The target is an MvdC/MvdD family ATP-grasp protein from an unclassified Streptomyces, possibly just one domain of it. The site spans its acidic N-terminus, a neighbouring helix, and a stretch of loop and strand.

Target sequence: MDDDLVLVVTQLDDVTADLVIEELNGRGTPVVRLDPGDFPHAITMDVHADSGGLSGAIATATRLVDVTTVQSVYWRRPRPYTAPGLTGDDARWAIDQSRYGLGGVLAALPRAGYVQPSMEGP

The binder is an antibody Fv, numbered sequentially along each chain.

Starting sequences: VH: EVKLVESGGGLVKPGGSLKLSCAASGFTVSNYYMSWVRQTADKRLEWVASILVSGYAVYSGSVKGRFTISRDIARNILYLQMSSLRSEDTAMYYCARGTRSGPSFQYWGQGTLVTVSA VL: DVVVTQTPLSLPVSLGDQASISCRSSQSLLEGDYNNYLEWYLQKPGQSPKLLIYKASNRYSGVPDRFSGSGSGTDFTLKISRVEAEDLGVYYCFQTYSYPLTFGGGTKLEIK

Here is the predicted structure of the unmutated complex.
Amino acid sequence: MDDDLVLVVTQLDDVTADLVIEELNGRGTPVVRLDPGDFPHAITMDVHADSGGLSGAIATATRLVDVTTVQSVYWRRPRPYTAPGLTGDDARWAIDQSRYGLGGVLAALPRAGYVQPSMEGP
Amino acid sequence: EVKLVESGGGLVKPGGSLKLSCAASGFTVSNYYMSWVRQTADKRLEWVASILVSGYAVYSGSVKGRFTISRDIARNILYLQMSSLRSEDTAMYYCARGTRSGPSFQYWGQGTLVTVSA
Amino acid sequence: DVVVTQTPLSLPVSLGDQASISCRSSQSLLEGDYNNYLEWYLQKPGQSPKLLIYKASNRYSGVPDRFSGSGSGTDFTLKISRVEAEDLGVYYCFQTYSYPLTFGGGTKLEIK
Repeated sequence: MDDDLVLVVTQLDDVTADLVIEELNGRGTPVVRLDPGDFPHAITMDVHADSGGLSGAIATATRLVDVTTVQSVYWRRPRPYTAPGLTGDDARWAIDQSRYGLGGVLAALPRAGYVQPSMEGP
Repeated sequence: EVKLVESGGGLVKPGGSLKLSCAASGFTVSNYYMSWVRQTADKRLEWVASILVSGYAVYSGSVKGRFTISRDIARNILYLQMSSLRSEDTAMYYCARGTRSGPSFQYWGQGTLVTVSA
Repeated sequence: DVVVTQTPLSLPVSLGDQASISCRSSQSLLEGDYNNYLEWYLQKPGQSPKLLIYKASNRYSGVPDRFSGSGSGTDFTLKISRVEAEDLGVYYCFQTYSYPLTFGGGTKLEIK
């Protein structure tokens, strides 16, 4: 209940992530799941970086994630970034900005070690 | 021992300002999701504002733009600066400590009474 | 805004009875398929609120096992299997699913 947060980065249809989340919930570890493909239309952020690291928050429709309380990020199969309503060079530019923005923030957070050995094997 | 002690309540006229303090002991305020929750005379509870470990603040719609939550980390104090006070702001104001990541309020102070009356 | 509605407003009981309090949400509080962001608090007379239940069904540390929470999505129940005098006061449900965070209107548990 008082532990730092595990952030699970994946699409909704990810059975392996579902098993990891169930295990974390069973341990009482705080966990939030997000899909970067929902950025920027359903995920927002107000995050600042300085020489001391990251501070601020990432918001989904239902969660407000304090980046300083993220103990690890568990990467799985997030959807690609998209630019609904844009085409051509405008869409490419918007996708690149999403990758550099949110993708950069997520990449700067602590990476998870193994949560458990792979169930499918190496 | 975790303790939270609110102070700074009182009688104020509409449009006035007041600064509430919450002195914390037994933990460091900047390590937890900290909040103000108020209770009106009819016993209804209303979440007012929270400040996250990072310092990011979030407000209920009824107080956004008029109230500011802040903290003095060196003195271990949580604040609520209230301005443009209205009669509906009359309540007992509680300081509450959540978890590190969210608002499950494990510890509450005794409250400080704010009365806004002409 | 998510509205949570408690029933009944007042619940008179005899000591030793079972009590049941309902909380209904204007939208589902189930995030993913895993966590219901609904909590229960008790405010005893003259005291500040105290956390009883988090994530719909998990008892907070030190809370007696006669308290149990259940439900999912929009319908939640707090049960007290054998009411004791120390259980009297006002019970609140509280949703932490989305901002603004909101409390139910309260249910007063009192002796007949």

Initially, the heavy chain meets target Met1, Asp2, Asp4, Leu64 and Asp66, while the light chain reaches Arg63 and the helix at Asp18, Glu22 and Asn25. All structures and binding effects here are computed predictions, not measurements. Each variant is built on and compared with the best design so far, called the reference.

## Variant 1

What follows from light-chain phenylalanine in place of Tyr34 and histidines in place of Tyr97 and Tyr99?

Prediction: The modelled interface improves, making this the reference. Phe34 keeps tyrosine's packing against target Asp18 and Glu22 and adds Ile21, a plausible partner for a nonpolar ring. Both histidines preserve packing, although light-chain positions 96 and 97 lose backbone hydrogen bonds to target Arg63. No swap can be credited alone.

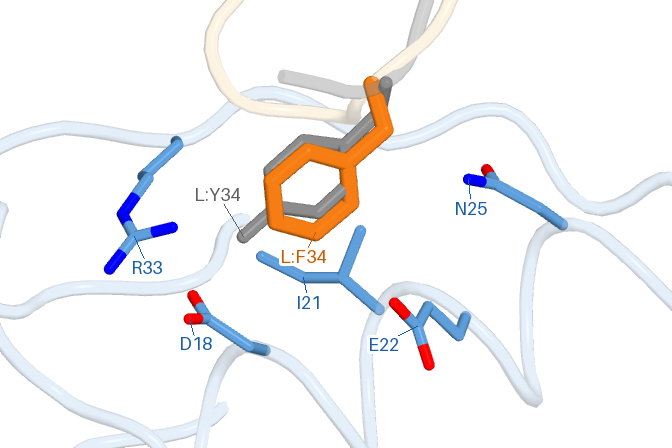
Light-chain phenylalanine in place of Tyr34 near target Asp18, Ile21 and Glu22, with the old side chain gray, the new orange and target residues blue. Here and below, any dashes link polar atoms that lie close in one sampled model; some don't hold up in repeat predictions, and the text doesn't count them.

## Variant 2

How does the light chain fare with aspartate in place of Gly32, tryptophan in place of Asp33, asparagine in place of Phe34 and tyrosine in place of Asn35?

Prediction: The modelled interface deteriorates sharply, leaving no reliable placement. The original loop engages target Ile21, Asn25, Val31, Arg33 and Arg63, so rewriting it probably disturbs several supports at once.

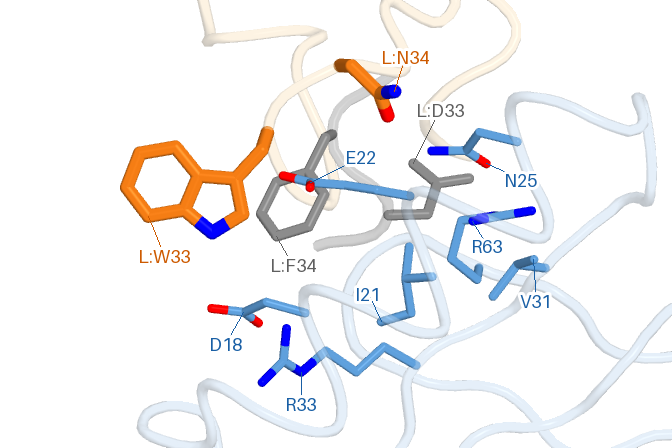
Light-chain tryptophan in place of Asp33 and asparagine in place of Phe34, overlaid on the earlier pose near target Ile21, Val31 and Arg63.

## Variant 3

What about heavy-chain arginine in place of Ser54, glycine in place of Tyr56 and glutamate in place of Ser101, with light-chain phenylalanine in place of Tyr37?

Prediction: The swaps are expected to reduce affinity, and the binder shifts. Arg54 forms a salt bridge with target Asp46 but gives up serine's hydrogen bonds to Asp66. Gly56 loses the ring that covers target Ala57 and Leu64. New packing by Glu101 apparently cannot compensate.

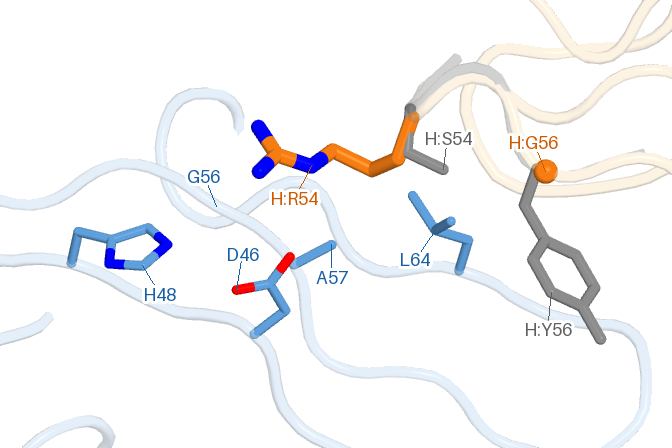
Heavy-chain arginine in place of Ser54 and glycine in place of Tyr56 near target Asp46, Ala57 and Leu64, with the old binder overlaid on the new pose.

## Variant 4

What comes of heavy-chain alanine in place of Ser101, with light-chain glutamate in place of Asp33 and glutamine in place of Tyr37?

Prediction: A large drop in affinity is expected, and the binder's position becomes uncertain. In the reference, Ser101 only grazes the target, whereas Asp33 and Tyr37 both engage target Arg63, making the light-chain swaps the likelier causes.

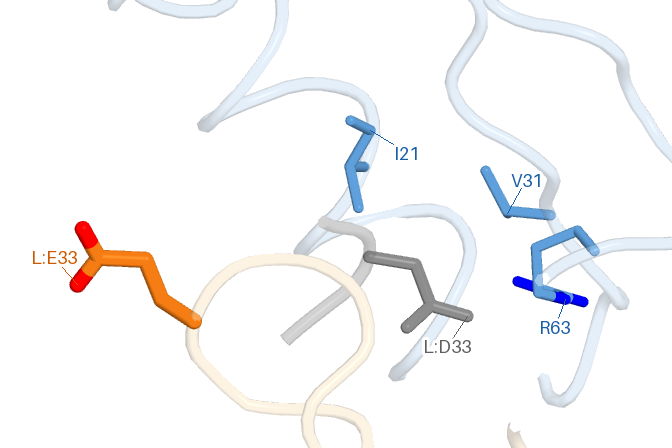
Light-chain glutamate in place of Asp33, overlaid on the earlier pose near target Ile21, Val31 and Arg63.

## Variant 5

What happens with heavy-chain threonine in place of Ser101 and light-chain serine in place of Gly32?

Prediction: The pair is expected to enhance affinity and becomes the reference. Thr101, larger by a methyl group, rests against target Asp4. Ser32 keeps glycine's backbone hydrogen bond to target Arg33 and adds packing there. Both may fill small gaps.

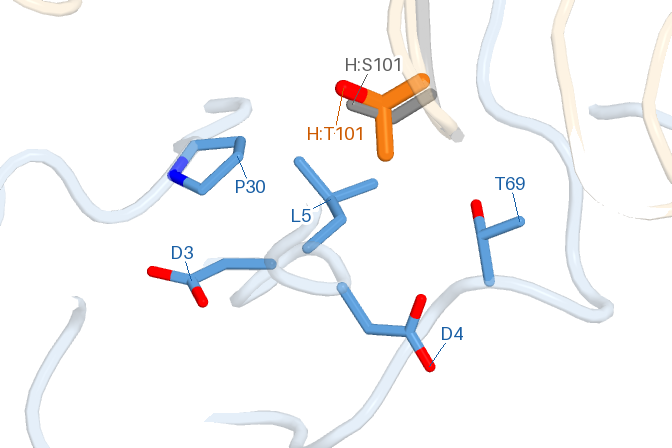
Heavy-chain threonine in place of Ser101 near target Asp4, Leu5 and Pro30.

## Variant 6

And heavy-chain leucine in place of Thr101, with light-chain glycine in place of Ser32?

Prediction: The modelled interface deteriorates. Leu101 trades target Asp4 for Leu5, Pro30 and Thr69, seemingly suitable company for leucine. However, Gly32 scarcely reaches target Arg33, and light-chain Tyr37 lets go of Arg63. Those losses may outweigh the hydrophobic gain.

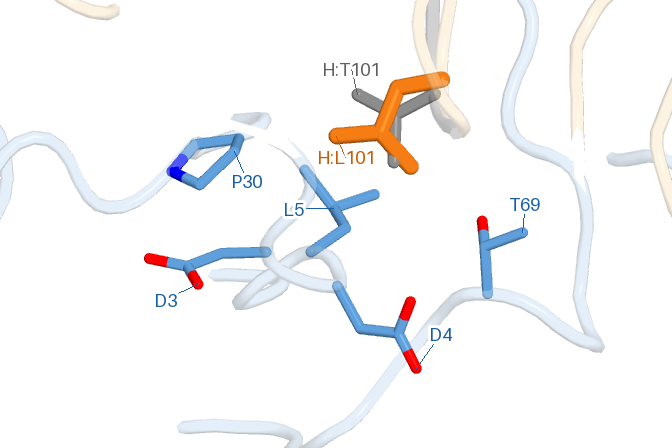
Heavy-chain leucine in place of Thr101 near target Leu5, Pro30 and Thr69.

## Variant 7

Consider heavy-chain tyrosine in place of Leu52 and methionine in place of Thr99, plus light-chain tryptophan in place of Ser32 and histidine in place of Phe34: what results?

Prediction: Affinity is expected to fall. Trp32 reaches target Leu12 but loses the backbone bond to Arg33, while His34 adds a hydrogen bond to Asp18. Tyr52 and Met99 keep their predecessors' partners, yet heavy-chain Val58 and light-chain His99 leave target Leu64. Added bulk may unsettle the fit.

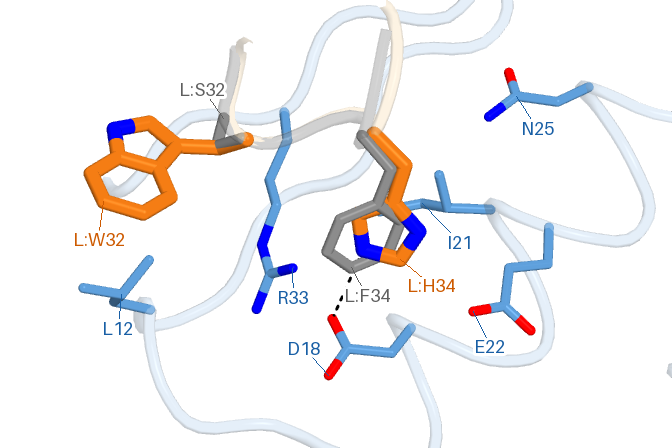
Light-chain histidine in place of Phe34 and tryptophan in place of Ser32 near target Leu12, Asp18 and Arg33.

## Variant 8

What do heavy-chain arginine in place of Leu52 and light-chain tyrosine in place of His97 do?

Prediction: The modelled interface holds about level, so the reference stays. Arg52 retains leucine's packing and hydrogen-bonds to the backbone of target Leu64, while Tyr97 restores a backbone bond to Arg63. Losses, including the salt bridge from light-chain Asp33, may offset this.

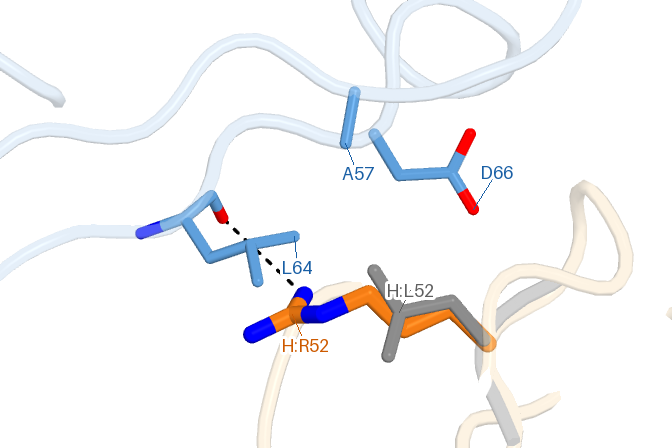
Heavy-chain arginine in place of Leu52 near target Leu64 and Asp66.

## Variant 9

Where do heavy-chain glutamate in place of Leu52 and light-chain lysine in place of Asp33 lead?

Prediction: The modelled interface deteriorates severely, with no dependable pose. In the reference arrangement, Glu52 would sit beside target Asp66 and Lys33 beside Arg63, so like charges may repel at either spot.

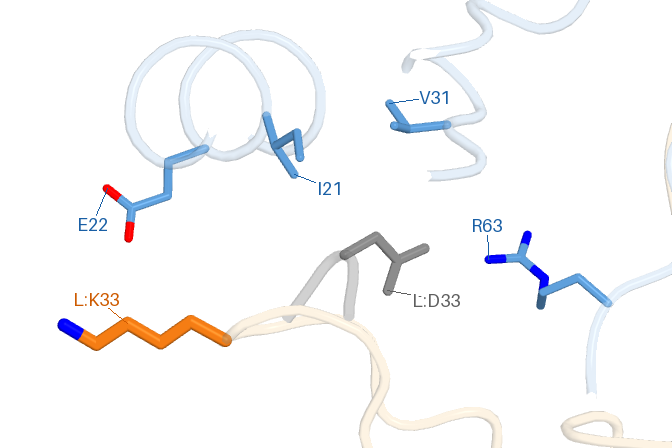
Light-chain lysine in place of Asp33, overlaid on the earlier pose near target Val31 and Arg63.

## Variant 10

How about heavy-chain asparagine in place of Arg100, with light-chain glutamate in place of Tyr37 and alanine in place of Ser98?

Prediction: This combination is expected to reduce affinity. Asn100 hydrogen-bonds along the target's N-terminus but sacrifices the salt bridge to Asp4. Glu37, despite its complementary charge, hardly meets target Arg63, suggesting that tyrosine's reach matters.

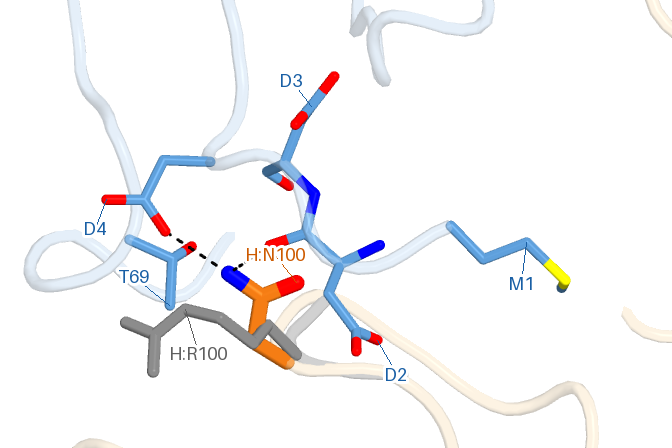
Heavy-chain asparagine in place of Arg100 near target Asp2, Asp3 and Asp4.

## Variant 11

What changes with heavy-chain histidine in place of Tyr32 and phenylalanine in place of Tyr56, plus light-chain glutamate in place of Asp33?

Prediction: The modelled interface deteriorates. Phe56 preserves tyrosine's packing, and His32 remains peripheral. Glu33 loses aspartate's hold on target Asn25, Val31 and Arg63, so it may be too long despite its identical charge.

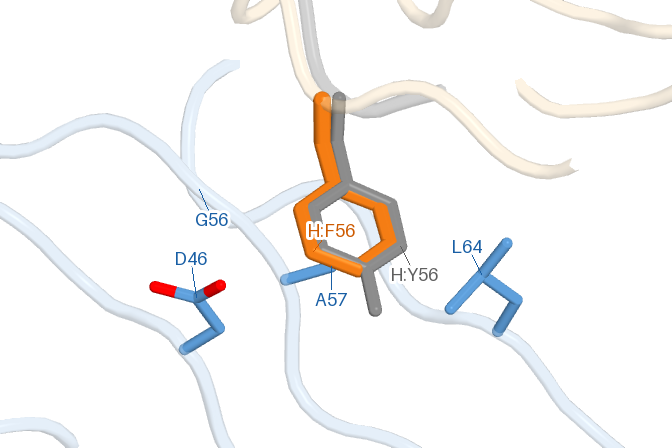
Heavy-chain phenylalanine in place of Tyr56 near target Asp46, Ala57 and Leu64.

## Variant 12

What of heavy-chain histidine in place of Tyr32 with light-chain threonine in place of Tyr54?

Prediction: Expected affinity is essentially unchanged, and the reference stands. His32, like tyrosine, only brushes target Asp2. Thr54 and light-chain Tyr60 lose touch with target Met1, suggesting that those contacts contribute little.

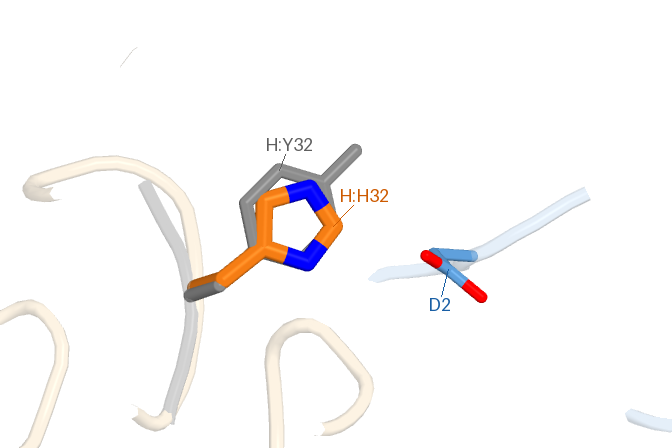
Heavy-chain histidine in place of Tyr32 near target Asp2.

## Variant 13

What follows from light-chain asparagine in place of Asp33, histidine in place of Tyr37, phenylalanine in place of Tyr60 and aspartate in place of His97?

Prediction: The modelled interface is comparable, and nothing is carried forward. Asn33 loses the salt bridge but stays against target Asn25 and Val31, hinting that size matters more than negative charge. His37 still packs against target Arg63, and Asp97 adds a backbone bond there.

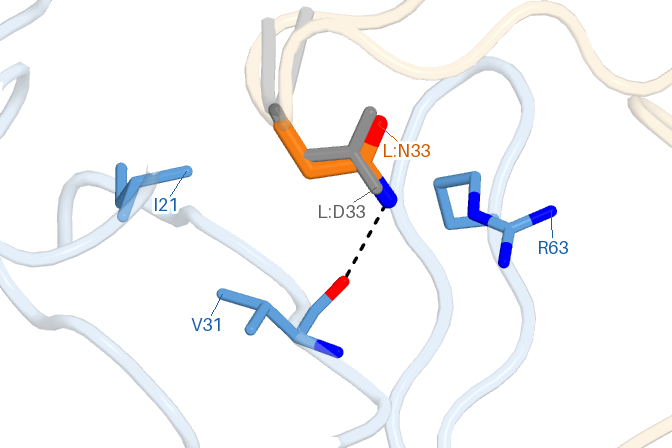
Light-chain asparagine in place of Asp33 near target Val31 and Arg63.

## Variant 14

How does heavy-chain threonine in place of Ser104 fare alongside light-chain methionine in place of Ser98 and tyrosines in place of His97 and His99?

Prediction: These swaps are expected to enhance affinity, giving a new reference. Thr104 reaches target Met1, where serine has no stable contact. Light-chain Thr96 and Tyr97 regain backbone bonds to target Arg63, Tyr99 keeps the packing against Leu64, and Met98 merely skims Ala61 and Thr62. Their separate contributions are unresolved.

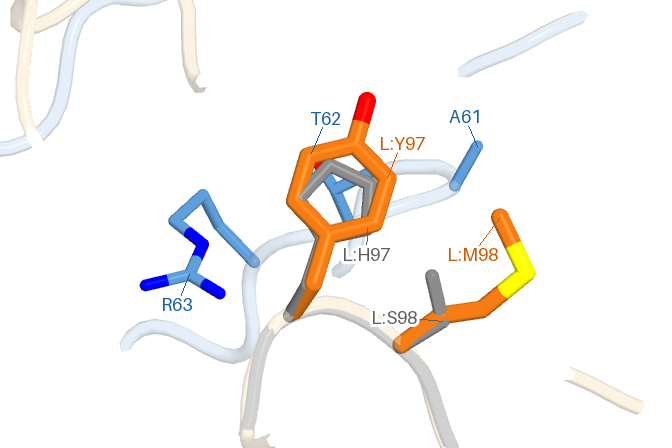
Light-chain tyrosine in place of His97 and methionine in place of Ser98 near target Ala61, Thr62 and Arg63.

## Variant 15

What happens with heavy-chain phenylalanines in place of Tyr32 and Tyr56, asparagine in place of Val53 and threonine in place of Val58?

Prediction: Little change in affinity is expected, so the reference remains. Asn53 keeps the backbone bond to target Asp66, and Phe56 keeps its packing. Phe32 drops a hydrogen bond to target Asp2 and Thr58 loosens against Leu64, apparently at little cost.

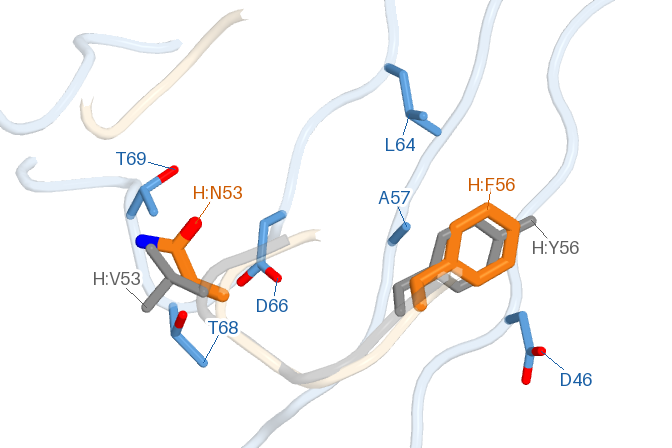
Heavy-chain phenylalanine in place of Tyr56 and asparagine in place of Val53 near target Leu64, Asp66 and Thr69.

## The resulting design

Variant 14 is the best overall, with a confidently modelled interface far better than the starting one. Its net changes are heavy-chain Thr101 and Thr104 and light-chain Ser32, Phe34 and Met98.

Final sequences: VH: EVKLVESGGGLVKPGGSLKLSCAASGFTVSNYYMSWVRQTADKRLEWVASILVSGYAVYSGSVKGRFTISRDIARNILYLQMSSLRSEDTAMYYCARGTRTGPTFQYWGQGTLVTVSA VL: DVVVTQTPLSLPVSLGDQASISCRSSQSLLESDFNNYLEWYLQKPGQSPKLLIYKASNRYSGVPDRFSGSGSGTDFTLKISRVEAEDLGVYYCFQTYMYPLTFGGGTKLEIK

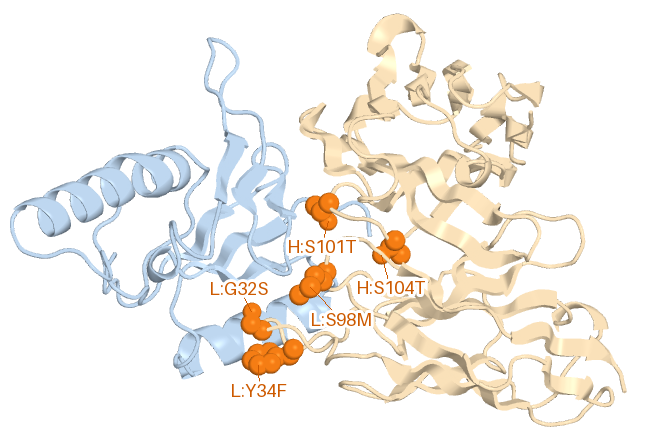
The final complex, with the target pale blue, the binder pale orange and side chains that differ from the start as orange spheres.

## What this target wants

Because swaps come in groups, these preferences are inferences. On the heavy chain, the predictions favor Arg97 and Arg100 against target Asp2 and Asp4, with compact threonines at 101 and 104. They also favor leucine or arginine at 52 and an aromatic ring at 56 over target Leu64, with Ser54 hydrogen-bonding to Asp66.

On the light chain, they favor serine at 32 beside target Arg33, a short aspartate or asparagine at 33, phenylalanine at 34 against Ile21, and Asn35 bonding to Asn25. Target Arg63 is best met by tyrosine or histidine at light-chain 37 and by the backbone at 96 and 97.

The predictions argue against longer side chains at light-chain 33, glutamate or glutamine at light-chain 37, losing the ring at heavy-chain 56, and placing like charges beside target Arg63 or Asp66.